The target is a DUF6884 domain-containing protein from Vibrio, with the sequence: MSKYEVYIVSASVEQDWSEKAIEAHSLYTSPMFCACKTYVEKKGSPWLILSDMHGVVWPDTMLAPYDSAQLSDQEKSHRIERAFDPDALASTLIVTLQIQPERGLAMSQWKKNILSQTKFILLGESDSLGLAVTELGLIGSQVEFSHKGIPA

The starting design is a 93-residue minibinder: SEDREEQIDFAIPFYRQAKRDLKRIAELIQEIAEVLKSKKSKKSEKELEELIKSLKKVVSRVKFLVKLIPFRAEELSKSPRAFRRFLRRLARQ

The predicted pose of the binder on its target:
Amino acid sequence: MSKYEVYIVSASVEQDWSEKAIEAHSLYTSPMFCACKTYVEKKGSPWLILSDMHGVVWPDTMLAPYDSAQLSDQEKSHRIERAFDPDALASTLIVTLQIQPERGLAMSQWKKNILSQTKFILLGESDSLGLAVTELGLIGSQVEFSHKGIPA
Amino acid sequence: SEDREEQIDFAIPFYRQAKRDLKRIAELIQEIAEVLKSKKSKKSEKELEELIKSLKKVVSRVKFLVKLIPFRAEELSKSPRAFRRFLRRLARQ
Repeated sequence: MSKYEVYIVSASVEQDWSEKAIEAHSLYTSPMFCACKTYVEKKGSPWLILSDMHGVVWPDTMLAPYDSAQLSDQEKSHRIERAFDPDALASTLIVTLQIQPERGLAMSQWKKNILSQTKFILLGESDSLGLAVTELGLIGSQVEFSHKGIPA
Repeated sequence: SEDREEQIDFAIPFYRQAKRDLKRIAELIQEIAEVLKSKKSKKSEKELEELIKSLKKVVSRVKFLVKLIPFRAEELSKSPRAFRRFLRRLARQ
């Protein structure tokens, strides 16, 4: 049984281009993204967004609209791999979950413990989620790819 | 020592995030003030509700970061060398 549970929702290509910068959760406009957002918000669960351009971001991160077609498939894959750098991901989780630090434990070990204690639930249709499953497995996190309760 | 450098590397991203969040709070307060000065409408009420949700979220994160950073800064104060490295790293970005 995992100590922490965090949803990851894949970003959409469809975006709101009407603003210069907007919170990430409002930037993505596809029906699938909006359905996933509604689902996790109704559950009240902590969640993150996976972007081919920006990696793993908080829902309230300010982002300008972007055209990911500028990136090759290889570059998109490299960005997904870097998005799951264990040190960076653990830091994101510490803030997302507001995890209290532990005295007498090395910072690197504390971060490793957090990753091993976290279950990630992936929502969406993006190919990036398949890569995310692989990267999270290599880190030692539990991963679930769930379509239950998500409207198509 | 290596432990202190690790703590410096740990603290810097959270300090930078707190700075961004404080700037965002100021911007949200200004936006809220502007909405409150406009004519009341259904659109203005929804916009205000969303701005307040955003402000609450960012304030909550800052409260956490404010407690986290001094915990690490307290450890740094035990080594003047480590504290100087922390300040130098912050100044580079």

The site on the target combines nonpolar side chains from helices (Ile94, Val95, Met107, Trp110) and loops (Trp58, Ile99, Pro101) with the polar loop residues Glu23, Asp60, Gln98 and Arg103. The binder meets it with its first and second helices. All structures here are models of the two proteins together, and all outcomes are computed from them rather than measured. Each trial makes a change to the running best, which at first is the starting design.

Problem: If the running best acquires R61G, which way does predicted binding move?

Solution: Sharply downward. Arg61, on the binder's second helix, packs against target Trp58 and Val95 and forms a salt bridge with target Asp60. Glycine has no side chain for either job and also tends to loosen a helix, which may be why the variant cannot be placed reliably on the target. Arg61 stays.

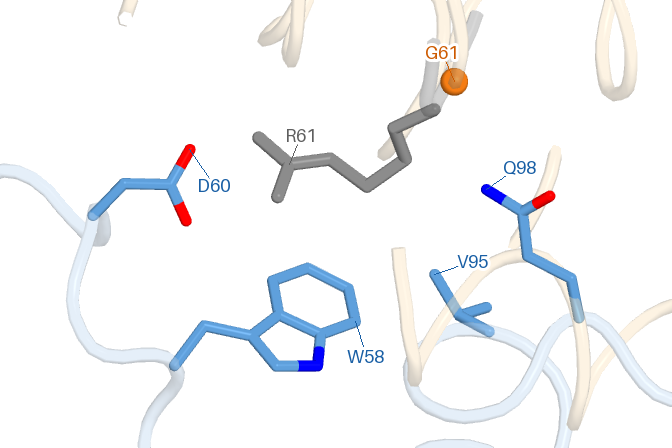
R61G laid onto the earlier design's pose, with the old side chain gray, the new residue orange, and target Trp58, Asp60, Val95 and Gln98 blue. Here and below, any dashes link polar atoms that lie close in one sampled model; only those that persist from model to model count as bonds in the text.

Problem: Is R72F predicted to undermine what the running best already does well?

Solution: No, it builds on it. Both side chains at this second-helix position lie against target Met107, but an aromatic ring plausibly suits nonpolar methionine better than a charged group does. Binder Gln7 also reaches that methionine, while binder Glu6 loses its packing there and its hydrogen bond to the backbone of target Ser108. Binder Phe71 leaves target Arg103. R72F is carried forward.

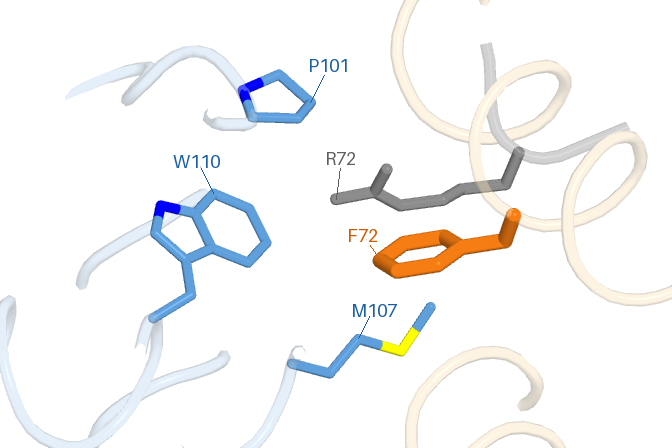
R72F with target Pro101, Met107 and Trp110.

Problem: Does the L68W variant lose predicted affinity for the target?

Solution: Yes, a great deal. Leu68 on the binder's second helix rests against target Pro101. Tryptophan keeps that contact, extends to target Ile94, Ile99, Gln100 and Trp110, and hydrogen-bonds to the backbone of Ile99. Elsewhere, despite a new salt bridge from binder Glu6 to target Lys111, binder Arg24 and Ser60 lose their polar links to target Glu23 and Gln98, and binder Asp9 approaches the like-charged target Asp87. The bulky ring seems to shift the wider interface, and Leu68 is kept.

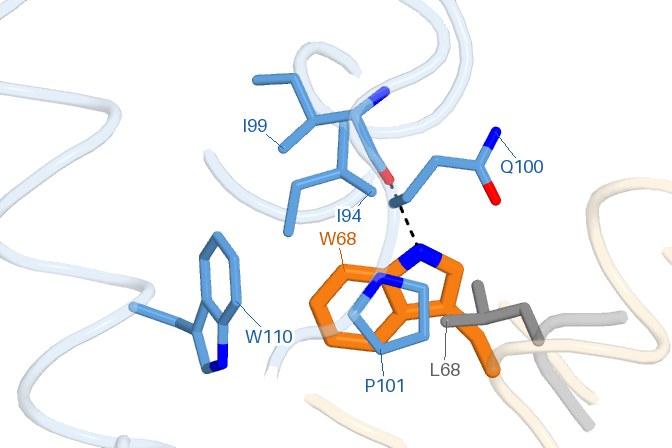
L68W with target Ile94, Ile99, Gln100, Pro101 and Trp110.

Problem: For the S60N variant, what is the direction of any shift in modelled binding?

Solution: There is essentially none. Ser60 on the binder's second helix hydrogen-bonds to target Gln98, whereas asparagine only grazes it. That bond appears to be worth little, perhaps because water can satisfy the same polar groups. The change is not adopted.

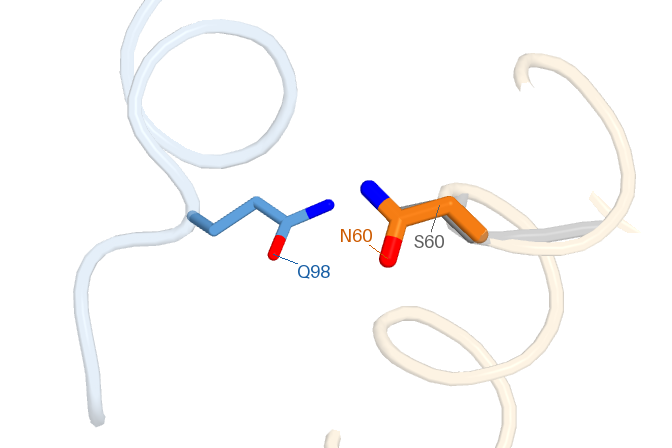
S60N beside target Gln98.

Problem: Is V58E expected to reduce binding to the target?

Solution: Yes, it reduces it. Val58 on the binder's second helix makes only glancing contact with target Asp60. Glutamate brings a negative charge close to that aspartate, which is also the salt-bridge partner of binder Arg61. Repulsion is the likely cost, and valine remains.

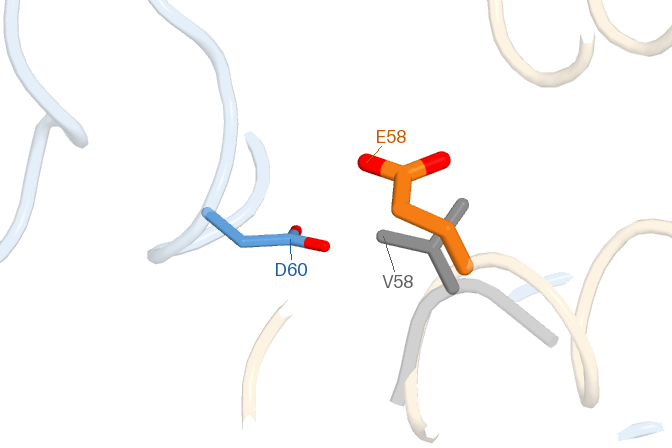
V58E beside target Asp60.

Problem: Suppose the running best acquires F64W. Where does predicted binding go?

Solution: Far downward. Phe64 on the binder's second helix nestles among target Ile94, Val95, Gln98 and Ile99. Tryptophan retains these neighbours and adds a hydrogen bond to the backbone of target Gln98, but binder Arg61 comes away from target Trp58. The larger ring may fit only by disturbing nearby packing, a price the new bond does not appear to repay. Phe64 is retained.

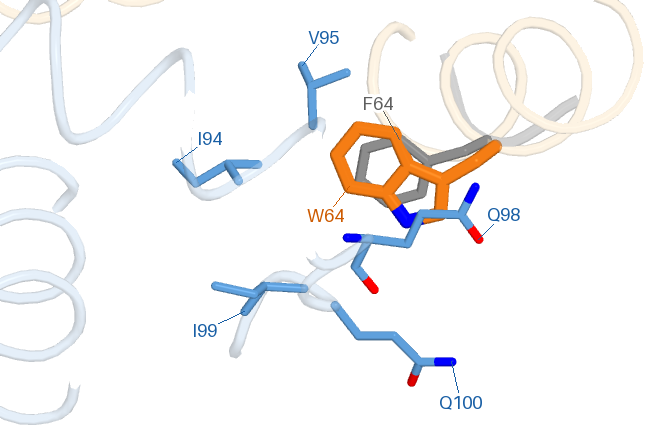
F64W with target Ile94, Val95, Gln98, Ile99 and Gln100.

Problem: In the models, does F64N undermine the running best's hold on the target?

Solution: Yes, severely. Of the partners of binder Phe64, asparagine keeps only target Gln98, giving up the nonpolar Ile94, Val95 and Ile99. Binder Leu68 picks up contact with target Ile94, but a small polar amide probably leaves too much of this hydrophobic patch uncovered. The running best is unchanged.

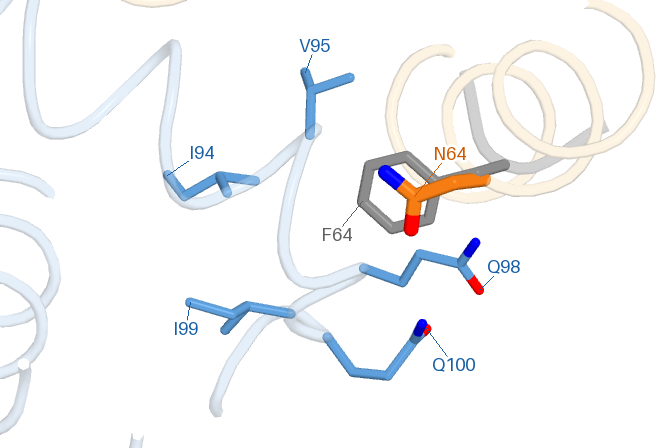
F64N with target Ile94, Val95, Gln98, Ile99 and Gln100.

Problem: Does the F71L variant lose computed affinity?

Solution: No, it is about preserved. In the running best, Phe71 on the second helix leans on target Pro101, and leucine does likewise. An aliphatic side chain seems able to cover the proline ring as well as an aromatic one. With nothing gained, Phe71 stays.

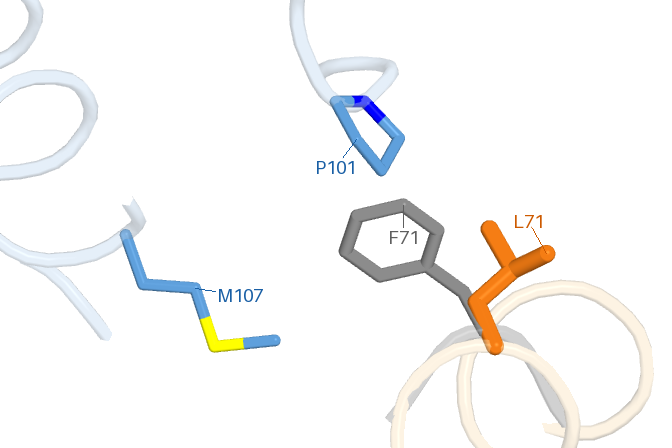
F71L with target Pro101 and Met107.

Problem: For the L68A variant, in which direction, if any, does predicted binding move?

Solution: Downward: it deteriorates. Binder Leu68 sits against target Pro101, which alanine's methyl group hardly reaches, so lost nonpolar packing is the probable cause. Together with L68W, this suggests a position with a preferred size, where leucine fits between too small and too large. The change is dropped.

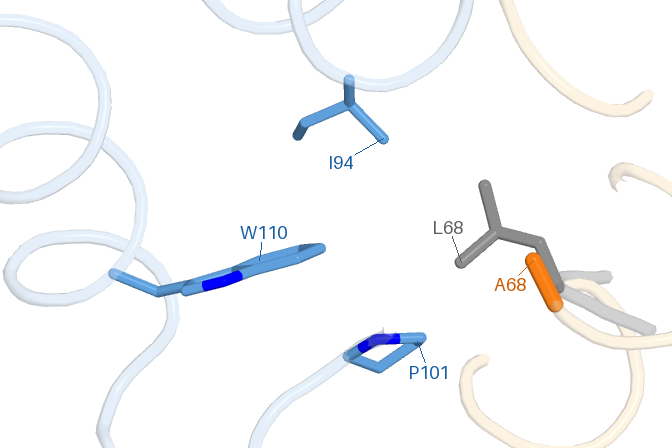
L68A with target Ile94, Pro101 and Trp110.

Problem: Does R61F reduce modelled binding to the target?

Solution: Yes, greatly. The variant yields no dependable bound arrangement, so its contacts cannot be described. Phenylalanine could in principle offer nonpolar surface to target Trp58 and Val95, but it cannot replace the salt bridge from binder Arg61 to target Asp60. Since glycine also fares badly, arginine's combination of flexible reach and positive charge seems to matter, and it stays.

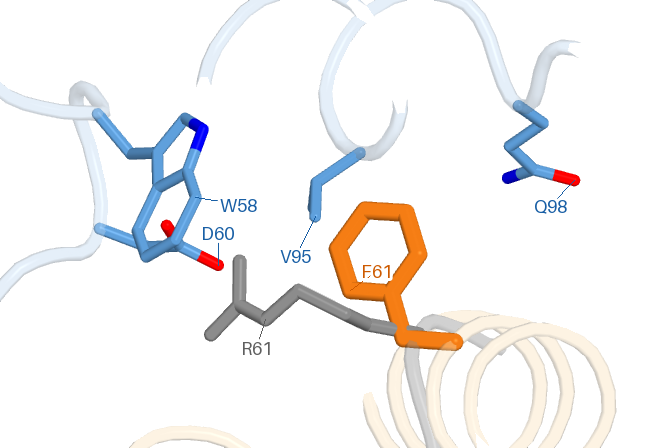
R61F with target Trp58, Asp60, Val95 and Gln98.

Problem: If Q17M enters the running best, which way is binding expected to move?

Solution: Probably nowhere; it stays flat. Gln17 on the binder's first helix lies against target Trp58. Methionine, similar in length but nonpolar, holds that contact and also touches target Val95. The extra packing brings no clear predicted benefit, for reasons the contacts do not show, and Gln17 is kept.

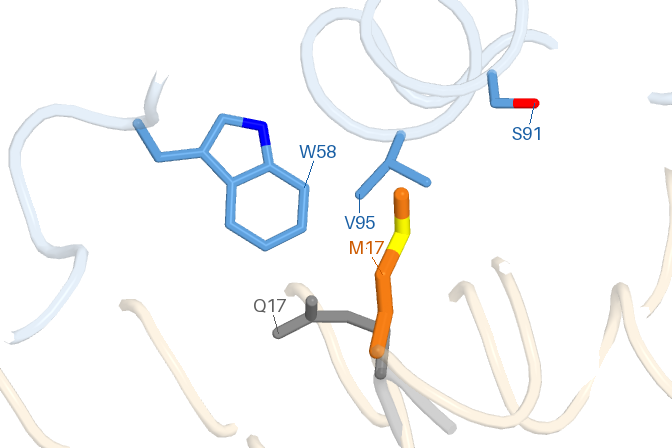
Q17M with target Trp58, Ser91 and Val95.

Problem: Is F71V predicted to undermine what the running best achieves against the target?

Solution: No, it keeps pace. Valine is much smaller than binder Phe71, yet it still meets target Pro101. As with leucine, a modest hydrophobic surface appears sufficient for this loop contact. The running best stands.

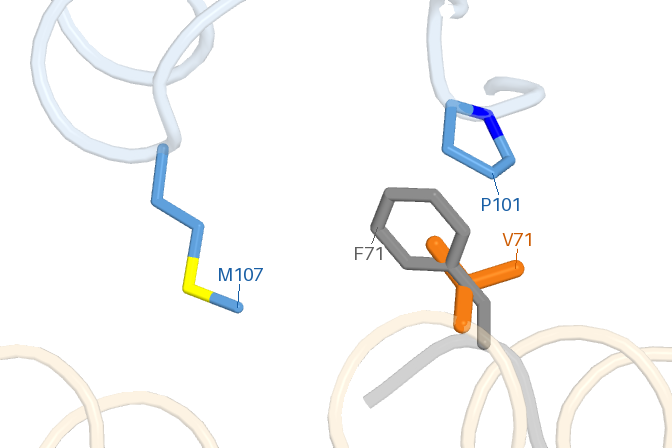
F71V with target Pro101 and Met107.

Problem: Does the V58F variant give up any predicted affinity?

Solution: Yes, it does. Where binder Val58 only brushes target Asp60, phenylalanine presses against it, and binder Lys57 gains a salt bridge to the same aspartate. However, binder Ser54 and Ser60 lose their hydrogen bonds to target Glu23 and Gln98, and binder Arg61 parts from target Trp58. The added bulk may pry the neighbouring contacts apart. Val58 remains.

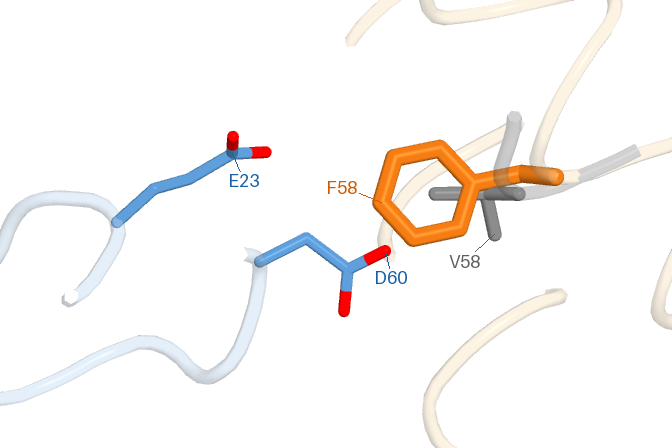
V58F with target Glu23 and Asp60.

Problem: For the F14S variant, what is the direction of any shift in computed binding?

Solution: Upward: it improves. Phe14 on the binder's first helix covers target Ser91, Ile94 and Val95, while serine makes no lasting contact with the target. Binder Asp3 now meets target Ala106 and hydrogen-bonds to the backbone of target Met107, and binder Glu6 returns to that methionine, though binder Phe10 leaves target Lys111. Removing the ring may let the helix settle more favorably, outweighing the packing it gives up. F14S joins R72F in the running best.

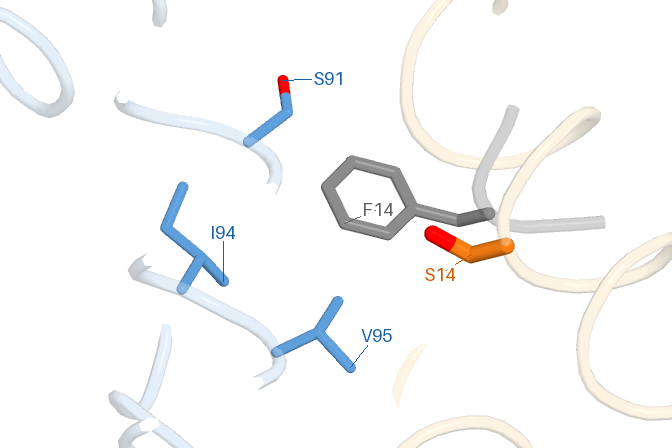
F14S with target Ser91, Ile94 and Val95.

Problem: Is F72E predicted to reduce binding to the target?

Solution: Yes, by a wide margin. Binder Phe72 packs against target Met107, which glutamate scarcely touches. Binder Glu75 moves onto the methionine, but binder Asp3 and Glu6 lose their contacts around target Ala106 and Met107. With both arginine and glutamate ranking below phenylalanine, this spot appears to prefer nonpolar surface to either charge. Phe72 stays.

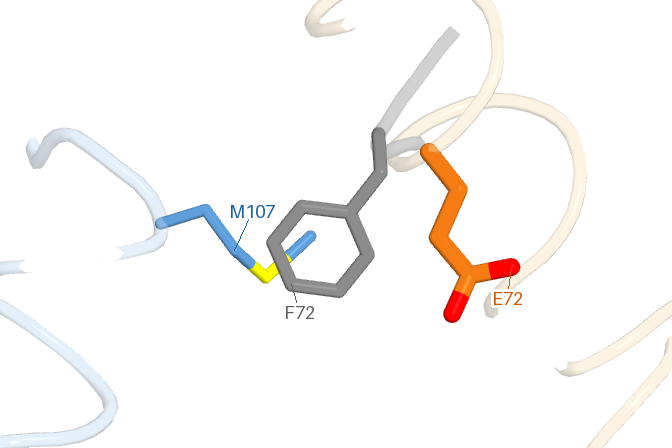
F72E beside target Met107, with the old binder laid onto the new pose.

Problem: Were the running best to acquire F64L, where would modelled binding head?

Solution: Steeply downward. No trustworthy placement on the target emerges, so any explanation is tentative. Leucine is hydrophobic, but it may lack the reach and flat face with which binder Phe64 spans target Ile94, Val95, Gln98 and Ile99. Alongside the tryptophan and asparagine results, this points to a need for shape as well as nonpolar character. Phe64 is kept.

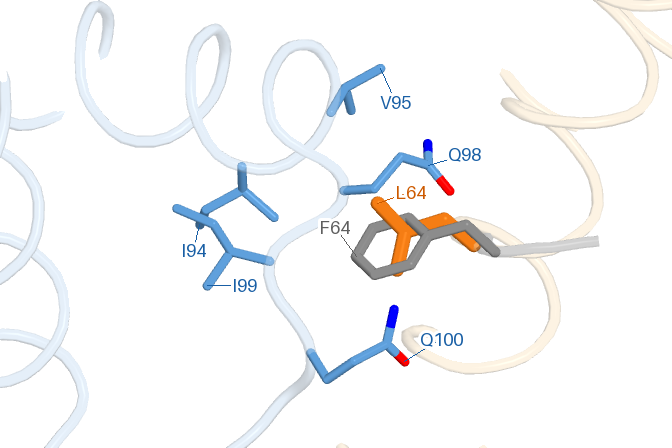
F64L with target Ile94, Val95, Gln98, Ile99 and Gln100.

Problem: Does E6D undermine the running best's predicted grip on the target?

Solution: No, it stays about level. Glu6 on the binder's first helix rests on target Met107, and the shorter aspartate preserves both the contact and the charge. Binder Phe10 loses its packing with target Trp110, apparently at little net cost. The change is not carried forward.

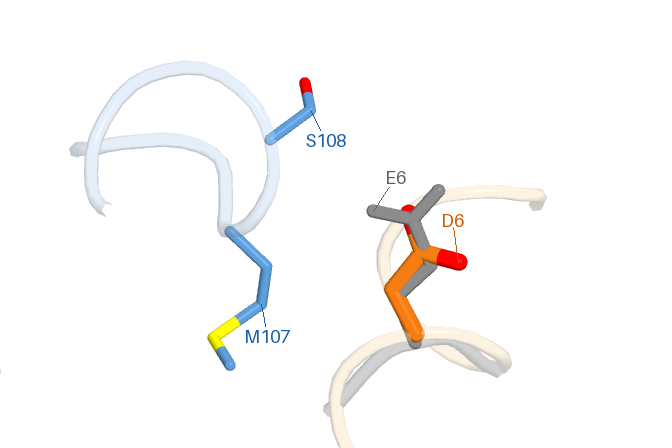
E6D with target Met107 and Ser108.

Problem: Is the F71Q variant expected to lose affinity for the target?

Solution: Yes, and the loss is large. In the current running best, Phe71 lies against target Pro101 and Arg103, whereas glutamine only skims target Gln100 and Pro101. The salt bridge from binder Glu74 to target Arg103 disappears, as does the packing of binder Gln7 on target Met107 and binder Phe10 on target Trp110. Leucine and valine are tolerated here, albeit before F14S, so polarity is a likelier cause than the missing ring. Phe71 remains.

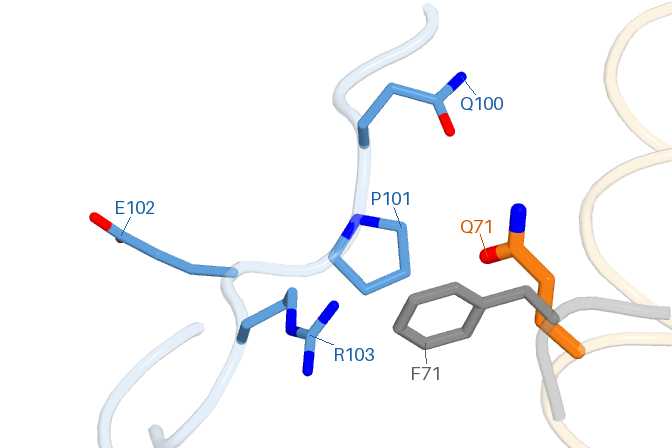
F71Q with target Gln100, Pro101, Glu102 and Arg103.

The best design overall is F14S/R72F, which is predicted to bind far better than the start: SEDREEQIDFAIPSYRQAKRDLKRIAELIQEIAEVLKSKKSKKSEKELEELIKSLKKVVSRVKFLVKLIPFFAEELSKSPRAFRRFLRRLARQ

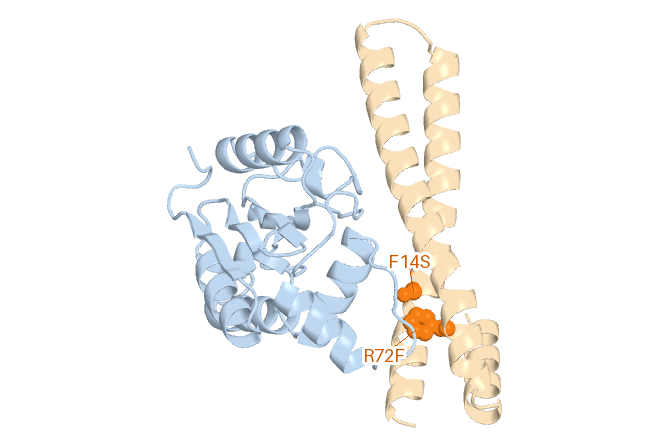
The whole final complex, with the target pale blue, the binder pale orange, and the side chains changed by F14S/R72F as orange spheres.

For this target, the predictions favor a binder anchored by its second helix. Binder position 61 calls for arginine, which pairs with target Asp60 while lying against target Trp58 and Val95. Position 64 calls for phenylalanine over the target's Ile94, Val95 and Ile99, where larger, smaller and polar replacements all fare much worse. Target Pro101 is best served by a medium-sized leucine at binder position 68 and a nonpolar side chain at 71, where size seems less critical. Target Met107 favors phenylalanine at binder position 72.

On the first helix, the predictions prefer a small serine to phenylalanine at binder position 14, and they tolerate the modest changes tried at 6 and 17, as at 60 on the second helix. They disfavor negative charge or bulk at binder position 58 beside target Asp60, a polar side chain at 71, charge at 72, and oversized rings at 64 or 68 that gain local contacts while others are lost across the interface.